Mutating an antibody Fv against a RovC-like domain

The target is the T6SS transcription factor RovC-like DNA binding domain-containing protein: MPAELELDPDVDDQAPDGPDVTPYDEAHFVTYLRLLDAKADGAHWTEVARIVLHRDPDREEARTRRCFESHMVRAQWMTKRGYRRLLEQSVEQARRPRS

The starting Fv, with each chain numbered sequentially and prefixed H: or L: (target residues have no prefix), is: VH: QVQLVQSGAEVKKPGASVKVSCKASGFSFLYSEMHWVRQAPGQGLEWMGRIYPFIGNTKYAPRLQDRVTMTRDTSTSTVYMELSSLRSEDTAVYYCARLSSIPKGYWGQGTTVTVSS VL: DVVMTQSPLSLPVTLGQPASISCKSSQSLVRGSGYSYLNWFQQRPGQSPRRLIYEASKRDSGVPDRFSGSGSGTDFTLKISRVEAEDVGVYYCMQNSYSPSTFGQGTRLEIK

In silico complex, binder last:
Amino acid sequence: MPAELELDPDVDDQAPDGPDVTPYDEAHFVTYLRLLDAKADGAHWTEVARIVLHRDPDREEARTRRCFESHMVRAQWMTKRGYRRLLEQSVEQARRPRS
Amino acid sequence: QVQLVQSGAEVKKPGASVKVSCKASGFSFLYSEMHWVRQAPGQGLEWMGRIYPFIGNTKYAPRLQDRVTMTRDTSTSTVYMELSSLRSEDTAVYYCARLSSIPKGYWGQGTTVTVSS
Amino acid sequence: DVVMTQSPLSLPVTLGQPASISCKSSQSLVRGSGYSYLNWFQQRPGQSPRRLIYEASKRDSGVPDRFSGSGSGTDFTLKISRVEAEDVGVYYCMQNSYSPSTFGQGTRLEIK
């Protein structure tokens, strides 16, 4: 787990979709939380993409929608399975004997 | 309707500890970014730290790091700030705030903590 | 730590006139996204702070359009196009590009 969370890293067009937490996911924890926060507030996806992902749906709607949808799916996955796995790894590291 | 309701005023002696609560309603507490900020009488705002309630991750201002602890209770949508080894310089109003990069930043009403002998 | 320096520290303004507050950071606030994570807050006498501006130039919900923010990198400005009596208070900038987050020292706006 990184020692410091980056608040607003660059966002790729597509989020990861695999079964394991990736370095990209770890770098984008705050991005994922912001997406979930905005969804819970009922914000329209175009407003969220503009504010959280810094993408312009008026100029590149299809590209922006892919970015938004993949990251939202990944954010939801992170809260259910991905983050649980990352926490398990952190607990294992804390329990290791000192070398 | 977004609300951040803080616990009541406290009077403490030097060397004691204080724990201030901030109960959230009207937004997704779990996914929020919660900050603590204090303001000594007649002074500006001082950032104390932040917590992400979902993961419990915290970051503290270096000047306070050895005396401050921030926690949360997700079942009650409440964040806590505990400051130990109080000094007269810790006399301040303590605010919790939702200060994420999305619209609708909100601040609690503030909690006055007075440290006097 | 990133030092935020506001000027002026005291700003007497005639009602209906514009006001401008400067905030300078000790290092660039631009992150990989190209945005500067600078906030402006207003604190009226006896009240909790209220966010006016986020990401240097975006008005928060419910903030009147007479408030505007500008700037990028190290130099930022909050402008009030026509000061009203309710605008009396202290204005703070805050950076959230780097940890720890840091505030400017505040600018006291008063009606003269």
């Amino acid at each position: 787990m990184p020692a410091e969370l980056e608040l607003d890293p660059d966002v790729d067009d597509q989020a990861p979709d695999g079964p394991d937490v990736t370095p990209y996911d770890e770098a984008h924890f705050v991005t994922y939380l912001r997406l979930l926060d905005a969804k819970a507030d009922g914000a329209h996806w175009t407003e969220v993409a503009r504010i959280v992902l810094h993408r312009d749906p008026d100029r590149e709607e299809a590209r922006t929608r892919r970015c938004f949808e993949s990251h939202m799916v990944r954010a939801q996955w992170m809260t259910k399975r991905g983050y649980r796995r990352l926490l398990e790894q952190s607990v294992e590291q804390a329990r290791r004997p000192r070398s | 309707q977004v609300q951040l309701v803080q616990s009541g005023a406290e009077v403490k002696k030097p060397g004691a500890s204080v724990k201030v609560s901030c109960k959230a309603s009207g937004f997704s507490f779990l996914y929020s970014e919660m900050h603590w900020v204090r303001q000594a009488p007649g002074q500006g705002l001082e950032w104390m730290g932040r917590i992400y309630p979902f993961i419990g991750n915290t970051k503290y201002a270096p000047r306070l790091q050895d005396r401050v602890t921030m926690t949360r209770d997700t079942s009650t949508s409440t964040v806590y700030m505990e400051l130990s080894s109080l000094r007269s310089e810790d006399t301040a109003v303590y605010y919790c705030a939702r200060l994420s990069s999305i619209p609708k930043g909100y601040w609690g009403q503030g909690t006055t903590v007075t440290v006097s002998s | 730590d990133v030092v935020m320096t506001q000027s002026p520290l005291s700003l007497p303004v005639t009602l209906g006139q514009p006001a401008s507050i400067s905030c300078k950071s000790s290092q660039s606030l631009v992150r990989g996204s190209g945005y500067s994570y600078l906030n402006w807050f207003q604190q009226r006498p006896g009240q909790s702070p209220r966010r006016l501006i986020y990401e240097a130039s975006k008005r928060d919900s419910g903030v009147p359009d007479r408030f505007s923010g500008s700037g990028s990198g190290t130099d930022f400005t909050l402008k009030i196009s026509r000061v009203e009596a309710e605008d009396v208070g202290v204005y703070y900038c805050m950076q959230n590009s780097y940890s720890p987050s840091t505030f400017g020292q505040g600018t006291r706006l008063e009606i003269k």

Every structure and effect on binding described here is a computed prediction rather than a laboratory measurement.

True or false: H:Y52N would boost the binder's affinity for the target. False; predicted affinity drops sharply. In the starting design, this CDR-H2 tyrosine rests against the target's L5, V30 and L33, while the asparagine variant cannot be placed reliably on the target. A short, polar side chain is probably a poor cover for that hydrophobic patch.

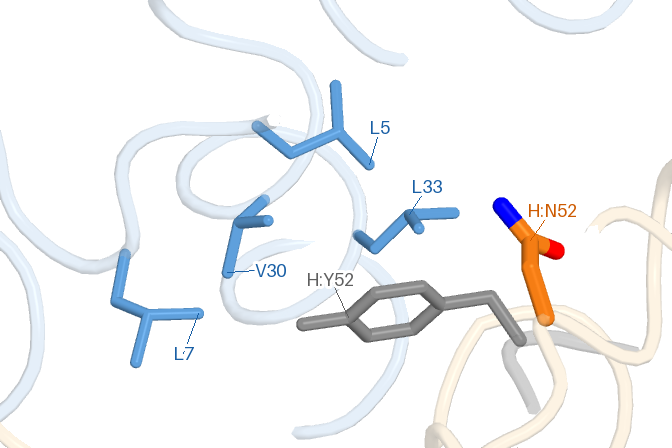
H:Y52N is overlaid on the earlier pose near L5, L7, V30 and L33, with the old side chain gray, the new one orange and target residues blue. Throughout, dashed lines are the polar contacts of just the one model drawn; the discussion ignores those that don't recur across predictions.

Is the effect of H:Y52M on affinity enhancing, neutral or detrimental? Neutral, by prediction, so the starting design remains the running best. Methionine keeps the tyrosine's contacts with V30 and L33 but loses L5, while H:I102 trades D37 for I51. A flexible hydrophobic chain can apparently stand in for the ring.

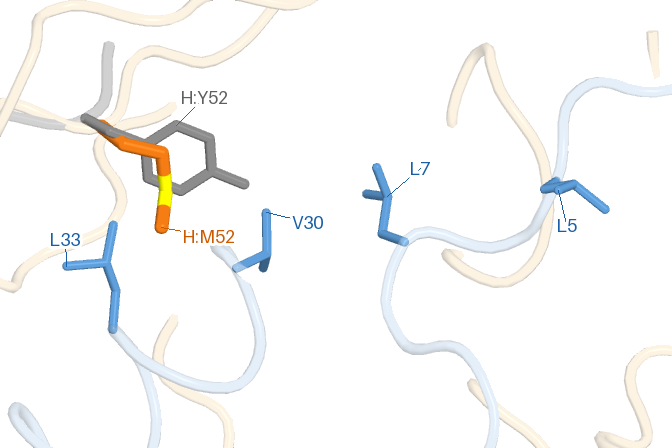
H:Y52M is shown with the target's L5, L7, V30 and L33.

What happens to affinity when L:Y35H is introduced? Predicted affinity falls. The CDR-L1 tyrosine lies against the target's H54, and with histidine in its place the binding arrangement becomes uncertain. The smaller, more polar ring may offer H54 too little surface.

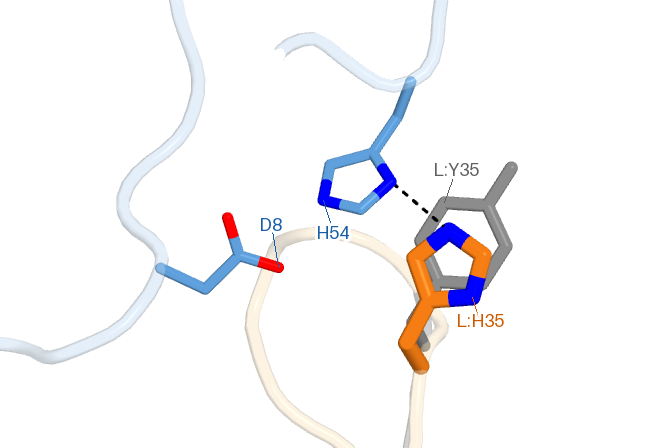
L:Y35H is shown with the target's D8 and H54.

Would you expect H:Y52F to help the binder engage the target? Yes, it is predicted to help, and this variant becomes the running best. Phenylalanine retains L5, V30 and L33 and adds L7. Removing the hydroxyl while keeping the ring plausibly lets it settle more fully among these nonpolar side chains.

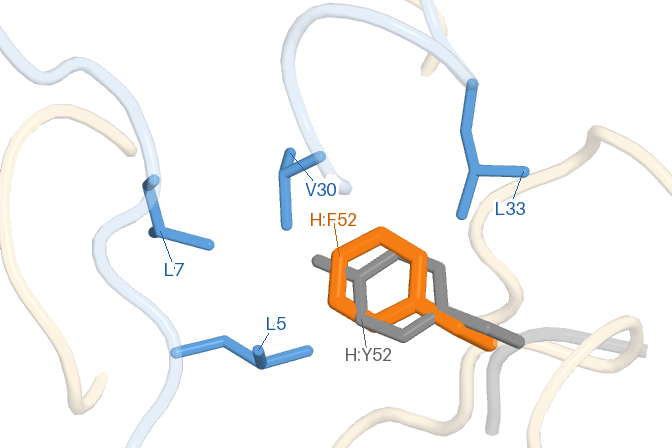
H:Y52F is shown with the target's L5, L7, V30 and L33.

Does H:R98S weaken or strengthen the association? It greatly weakens the modelled association. This CDR-H3 arginine forms salt bridges with D37 and D41, which sit a turn apart on a target helix. Serine has neither the charge nor the reach to replace them, which likely explains why no dependable complex emerges.

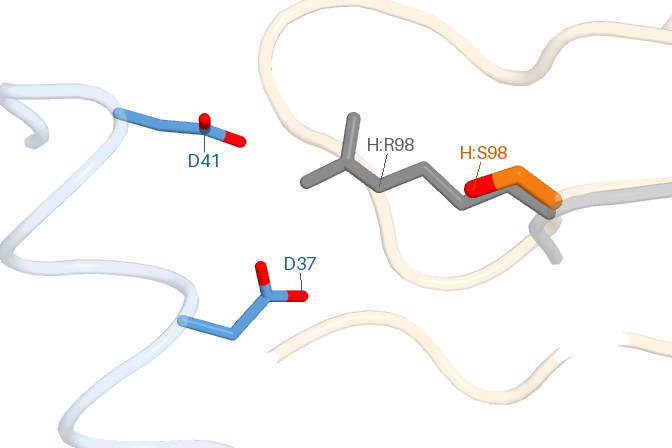
H:R98S is overlaid on the earlier pose beside the target's D37 and D41.

Should the H:E33D variant bind worse than the running best? Yes, it is predicted to bind far worse. The CDR-H1 glutamate makes a salt bridge with R34, whereas the aspartate variant has no well-defined placement. Aspartate keeps the charge but is one carbon shorter, suggesting that the acid must reach a precise spot.

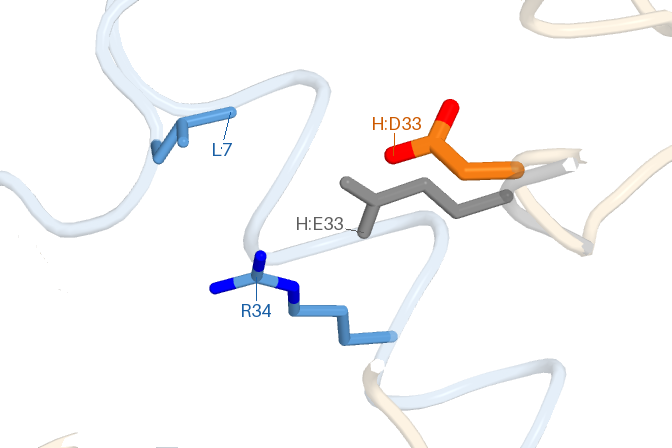
H:E33D is overlaid on the earlier pose beside the target's L7 and R34.

True or false: H:F52I would raise affinity. False; computed affinity falls steeply. Phenylalanine contacts L5, L7, V30 and L33, but isoleucine leaves the complex in doubt. Since tyrosine and methionine are both tolerated here, hydrophobicity alone seems insufficient. Isoleucine is shorter and branches next to the backbone, so it may fail to extend into the patch.

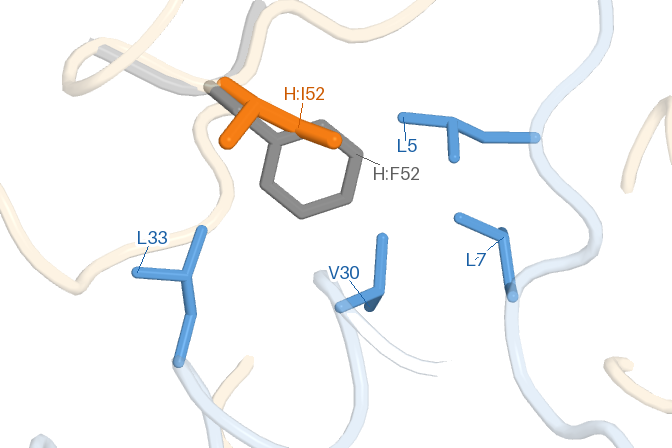
H:F52I is shown with the target's L5, L7, V30 and L33.

How would you classify H:F54Y: enhancing, neutral or detrimental? Neutral for predicted affinity, and the mutation is not carried forward. This CDR-H2 phenylalanine sits against F29, L33, T79 and Y83. Tyrosine exchanges F29 for L87 and adds a hydrogen bond to the backbone of T79, while H:S28 picks up A40. The gains and the loss may roughly cancel.

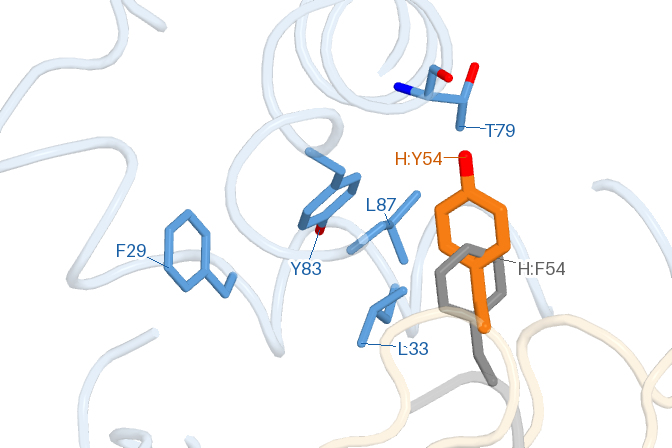
H:F54Y is shown with the target's F29, L33, T79, Y83 and L87.

What does L:R31Y do to affinity? Predicted affinity falls a long way. The CDR-L1 arginine only grazes D8, yet the tyrosine variant yields no trustworthy arrangement. So faint a contact does not explain the size of the loss, although a flexible positive side chain may suit this acidic target loop better than a neutral ring.

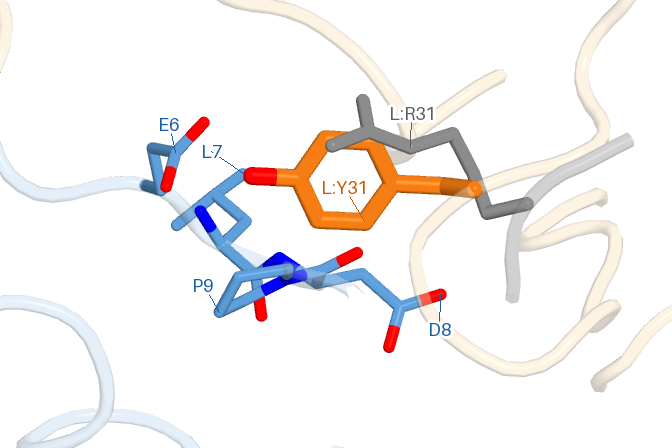
L:R31Y is overlaid on the earlier pose beside the target's E6, L7, D8 and P9.

Would you expect H:N57I to help engagement? No, it is predicted to hinder it. The CDR-H2 asparagine leans on the target's L5, whereas isoleucine finds no consistent partner. The binder also shifts, with H:F52 losing L5 and H:I55 losing Y83. A hydrophobic residue beside a leucine sounds attractive, but its branched shape may disturb the surrounding loop.

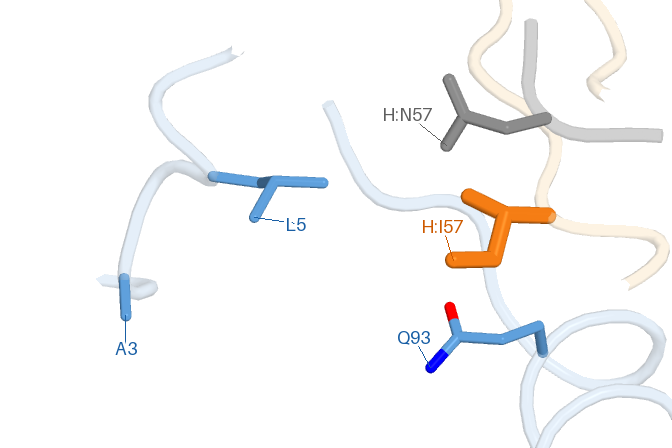
H:N57I is shown with the target's A3, L5 and Q93.

Does combining H:E33W with L:Y35N weaken or strengthen the association? It severely weakens the predicted association. The original residues supply the salt bridge to R34 and the packing against H54, and the double variant cannot be positioned with confidence. Tryptophan replaces a charge with bulk, and asparagine removes a ring. Either could be costly, but their shares cannot be separated.

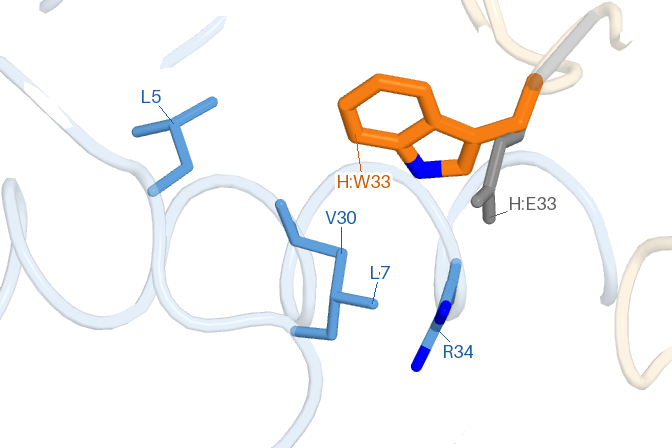
H:E33W is overlaid on the earlier pose beside the target's L5, L7, V30 and R34.

If we are choosing designs to keep, should L:S99Y bind worse than the running best? Yes, its predicted binding is worse. Serine and tyrosine both merely brush E4 from this CDR-L3 position, and L:R31 even gains a salt bridge with E6. The larger ring adds no clear packing, but the contacts leave the decline unexplained.

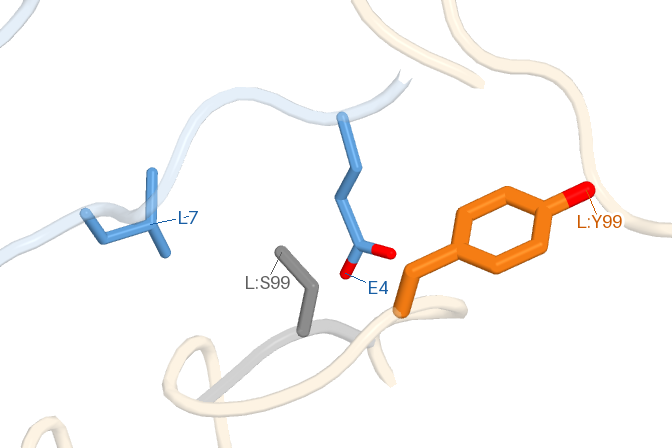
L:S99Y is shown with the target's E4 and L7.

True or false: H:N57D would improve affinity. False; modelled affinity goes down. Aspartate touches the target's L5 just as asparagine does, so packing does not account for the difference. One possibility is that a new negative charge is unwelcome near a segment carrying E4 and E6.

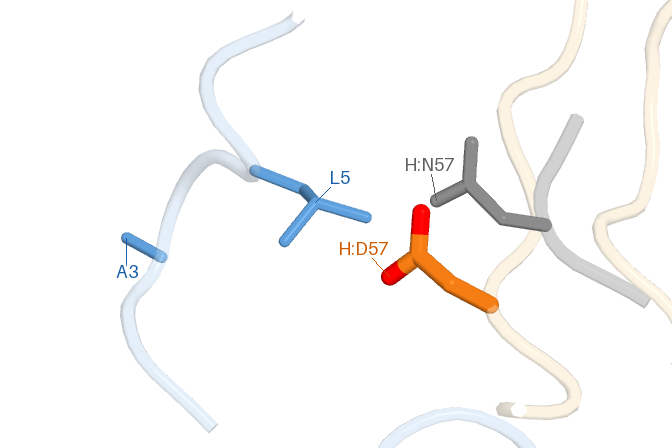
H:N57D is shown with the target's A3 and L5.

Is H:I102R enhancing, neutral or detrimental? Strongly detrimental to predicted affinity. This CDR-H3 isoleucine nestles against A38 and I51, and the arginine variant has no reliable bound structure. A long, charged side chain probably fits poorly against that compact nonpolar surface.

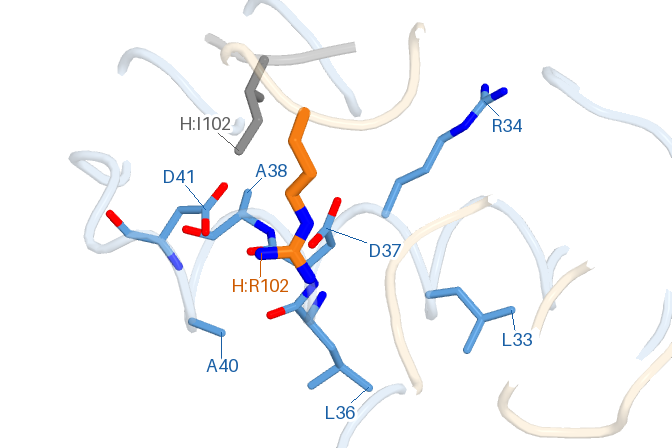
H:I102R is overlaid on the earlier pose near target residues including R34, D37, A38 and D41.

What happens to affinity with H:S100R? Predicted affinity rises, and the mutation joins H:Y52F in the running best. The CDR-H3 serine scarcely reaches D37. Arginine lies near R34, a pairing of like charges that would ordinarily be unfavorable, while H:I102 gains a contact with A43. That extra packing or the target's overall negative charge may help, but the arginine's own contacts do not explain the gain.

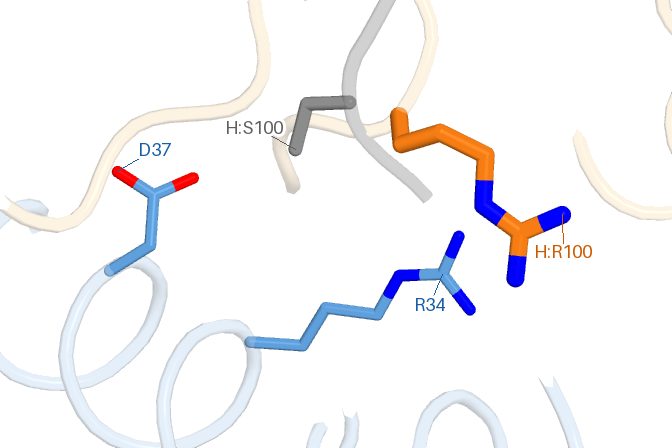
H:S100R is shown with the target's R34 and D37.

Would you expect H:F52Y together with L:S97K to help the binder engage the target? Yes, the pair is predicted to help, and both mutations are kept. The restored tyrosine holds V30 and L33, gives up L7 and hydrogen bonds to R34. In CDR-L3, where serine had no stable contact, L:K97 lies against L5 and forms a backbone-to-backbone hydrogen bond with E6.

Elsewhere, H:R100 now packs against R34, and L:R31 gains a hydrogen bond to the D8 backbone and a salt bridge with D10. In exchange, H:N57 leaves L5, L:S33 leaves H54, and L:Y37 loses its hydrogen bond to H54. Phenylalanine beat tyrosine earlier, so it is tempting to credit the lysine, but the surroundings have changed and neither mutation is tested alone in this background.

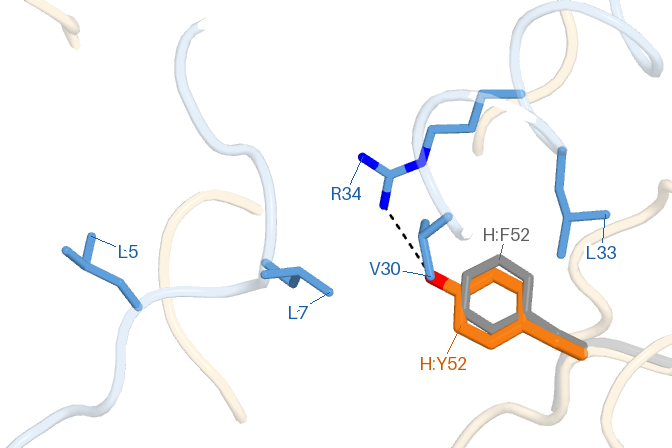
H:F52Y is shown with the target's L5, L7, V30, L33 and R34.

This variant is the best overall. It differs from the start only by H:S100R and L:S97K, yet it is predicted to bind far better, with a confidently modelled interface. Its sequence is: VH: QVQLVQSGAEVKKPGASVKVSCKASGFSFLYSEMHWVRQAPGQGLEWMGRIYPFIGNTKYAPRLQDRVTMTRDTSTSTVYMELSSLRSEDTAVYYCARLRSIPKGYWGQGTTVTVSS VL: DVVMTQSPLSLPVTLGQPASISCKSSQSLVRGSGYSYLNWFQQRPGQSPRRLIYEASKRDSGVPDRFSGSGSGTDFTLKISRVEAEDVGVYYCMQNKYSPSTFGQGTRLEIK

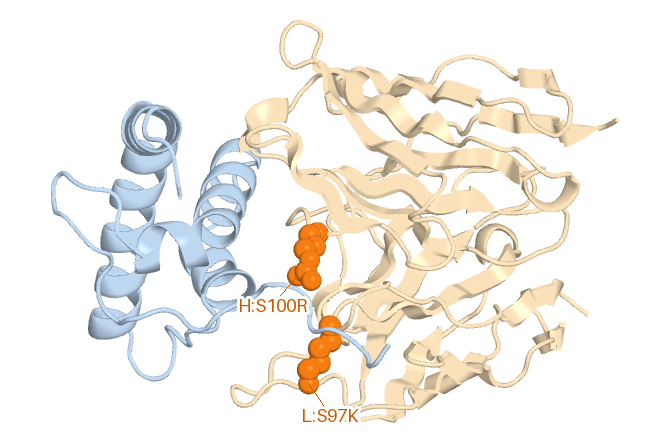
The final complex is shown with the target pale blue, the binder pale orange and the side chains that differ from the start as orange spheres.

So what does this target want from a binder? Along its helix, the predictions favor complementary charges with enough reach: glutamate at H:33 for R34, and arginine at H:98 for D37 and D41. Arginine is also preferred to serine at H:100, though the reason is unclear.

On the nonpolar surfaces, the predictions favor matching shapes. H:52 does well with an aromatic ring over V30 and L33 and tolerates methionine, while H:54 accepts phenylalanine or tyrosine against L33, T79 and Y83. Isoleucine at H:102 covers A38, A43, V48 and I51 in the final design, and tyrosine at L:35 meets the target's I51 and H54.

Around the acidic N-terminal loop, the favored design places positive side chains, with H:K59 pairing with E4 and L:R31 with D8 and D10. CDR-L3 adds backbone hydrogen bonds through L:K97 and L:S99, although the lysine is only assessed as part of a pair.

The predictions argue against shortening or removing the charged side chains at H:33 and H:98, putting asparagine or isoleucine at H:52, placing arginine at H:102, or shrinking the ring at L:35. They also disfavor tyrosine at L:31 or L:99, and prefer asparagine at H:57 to either isoleucine or aspartate.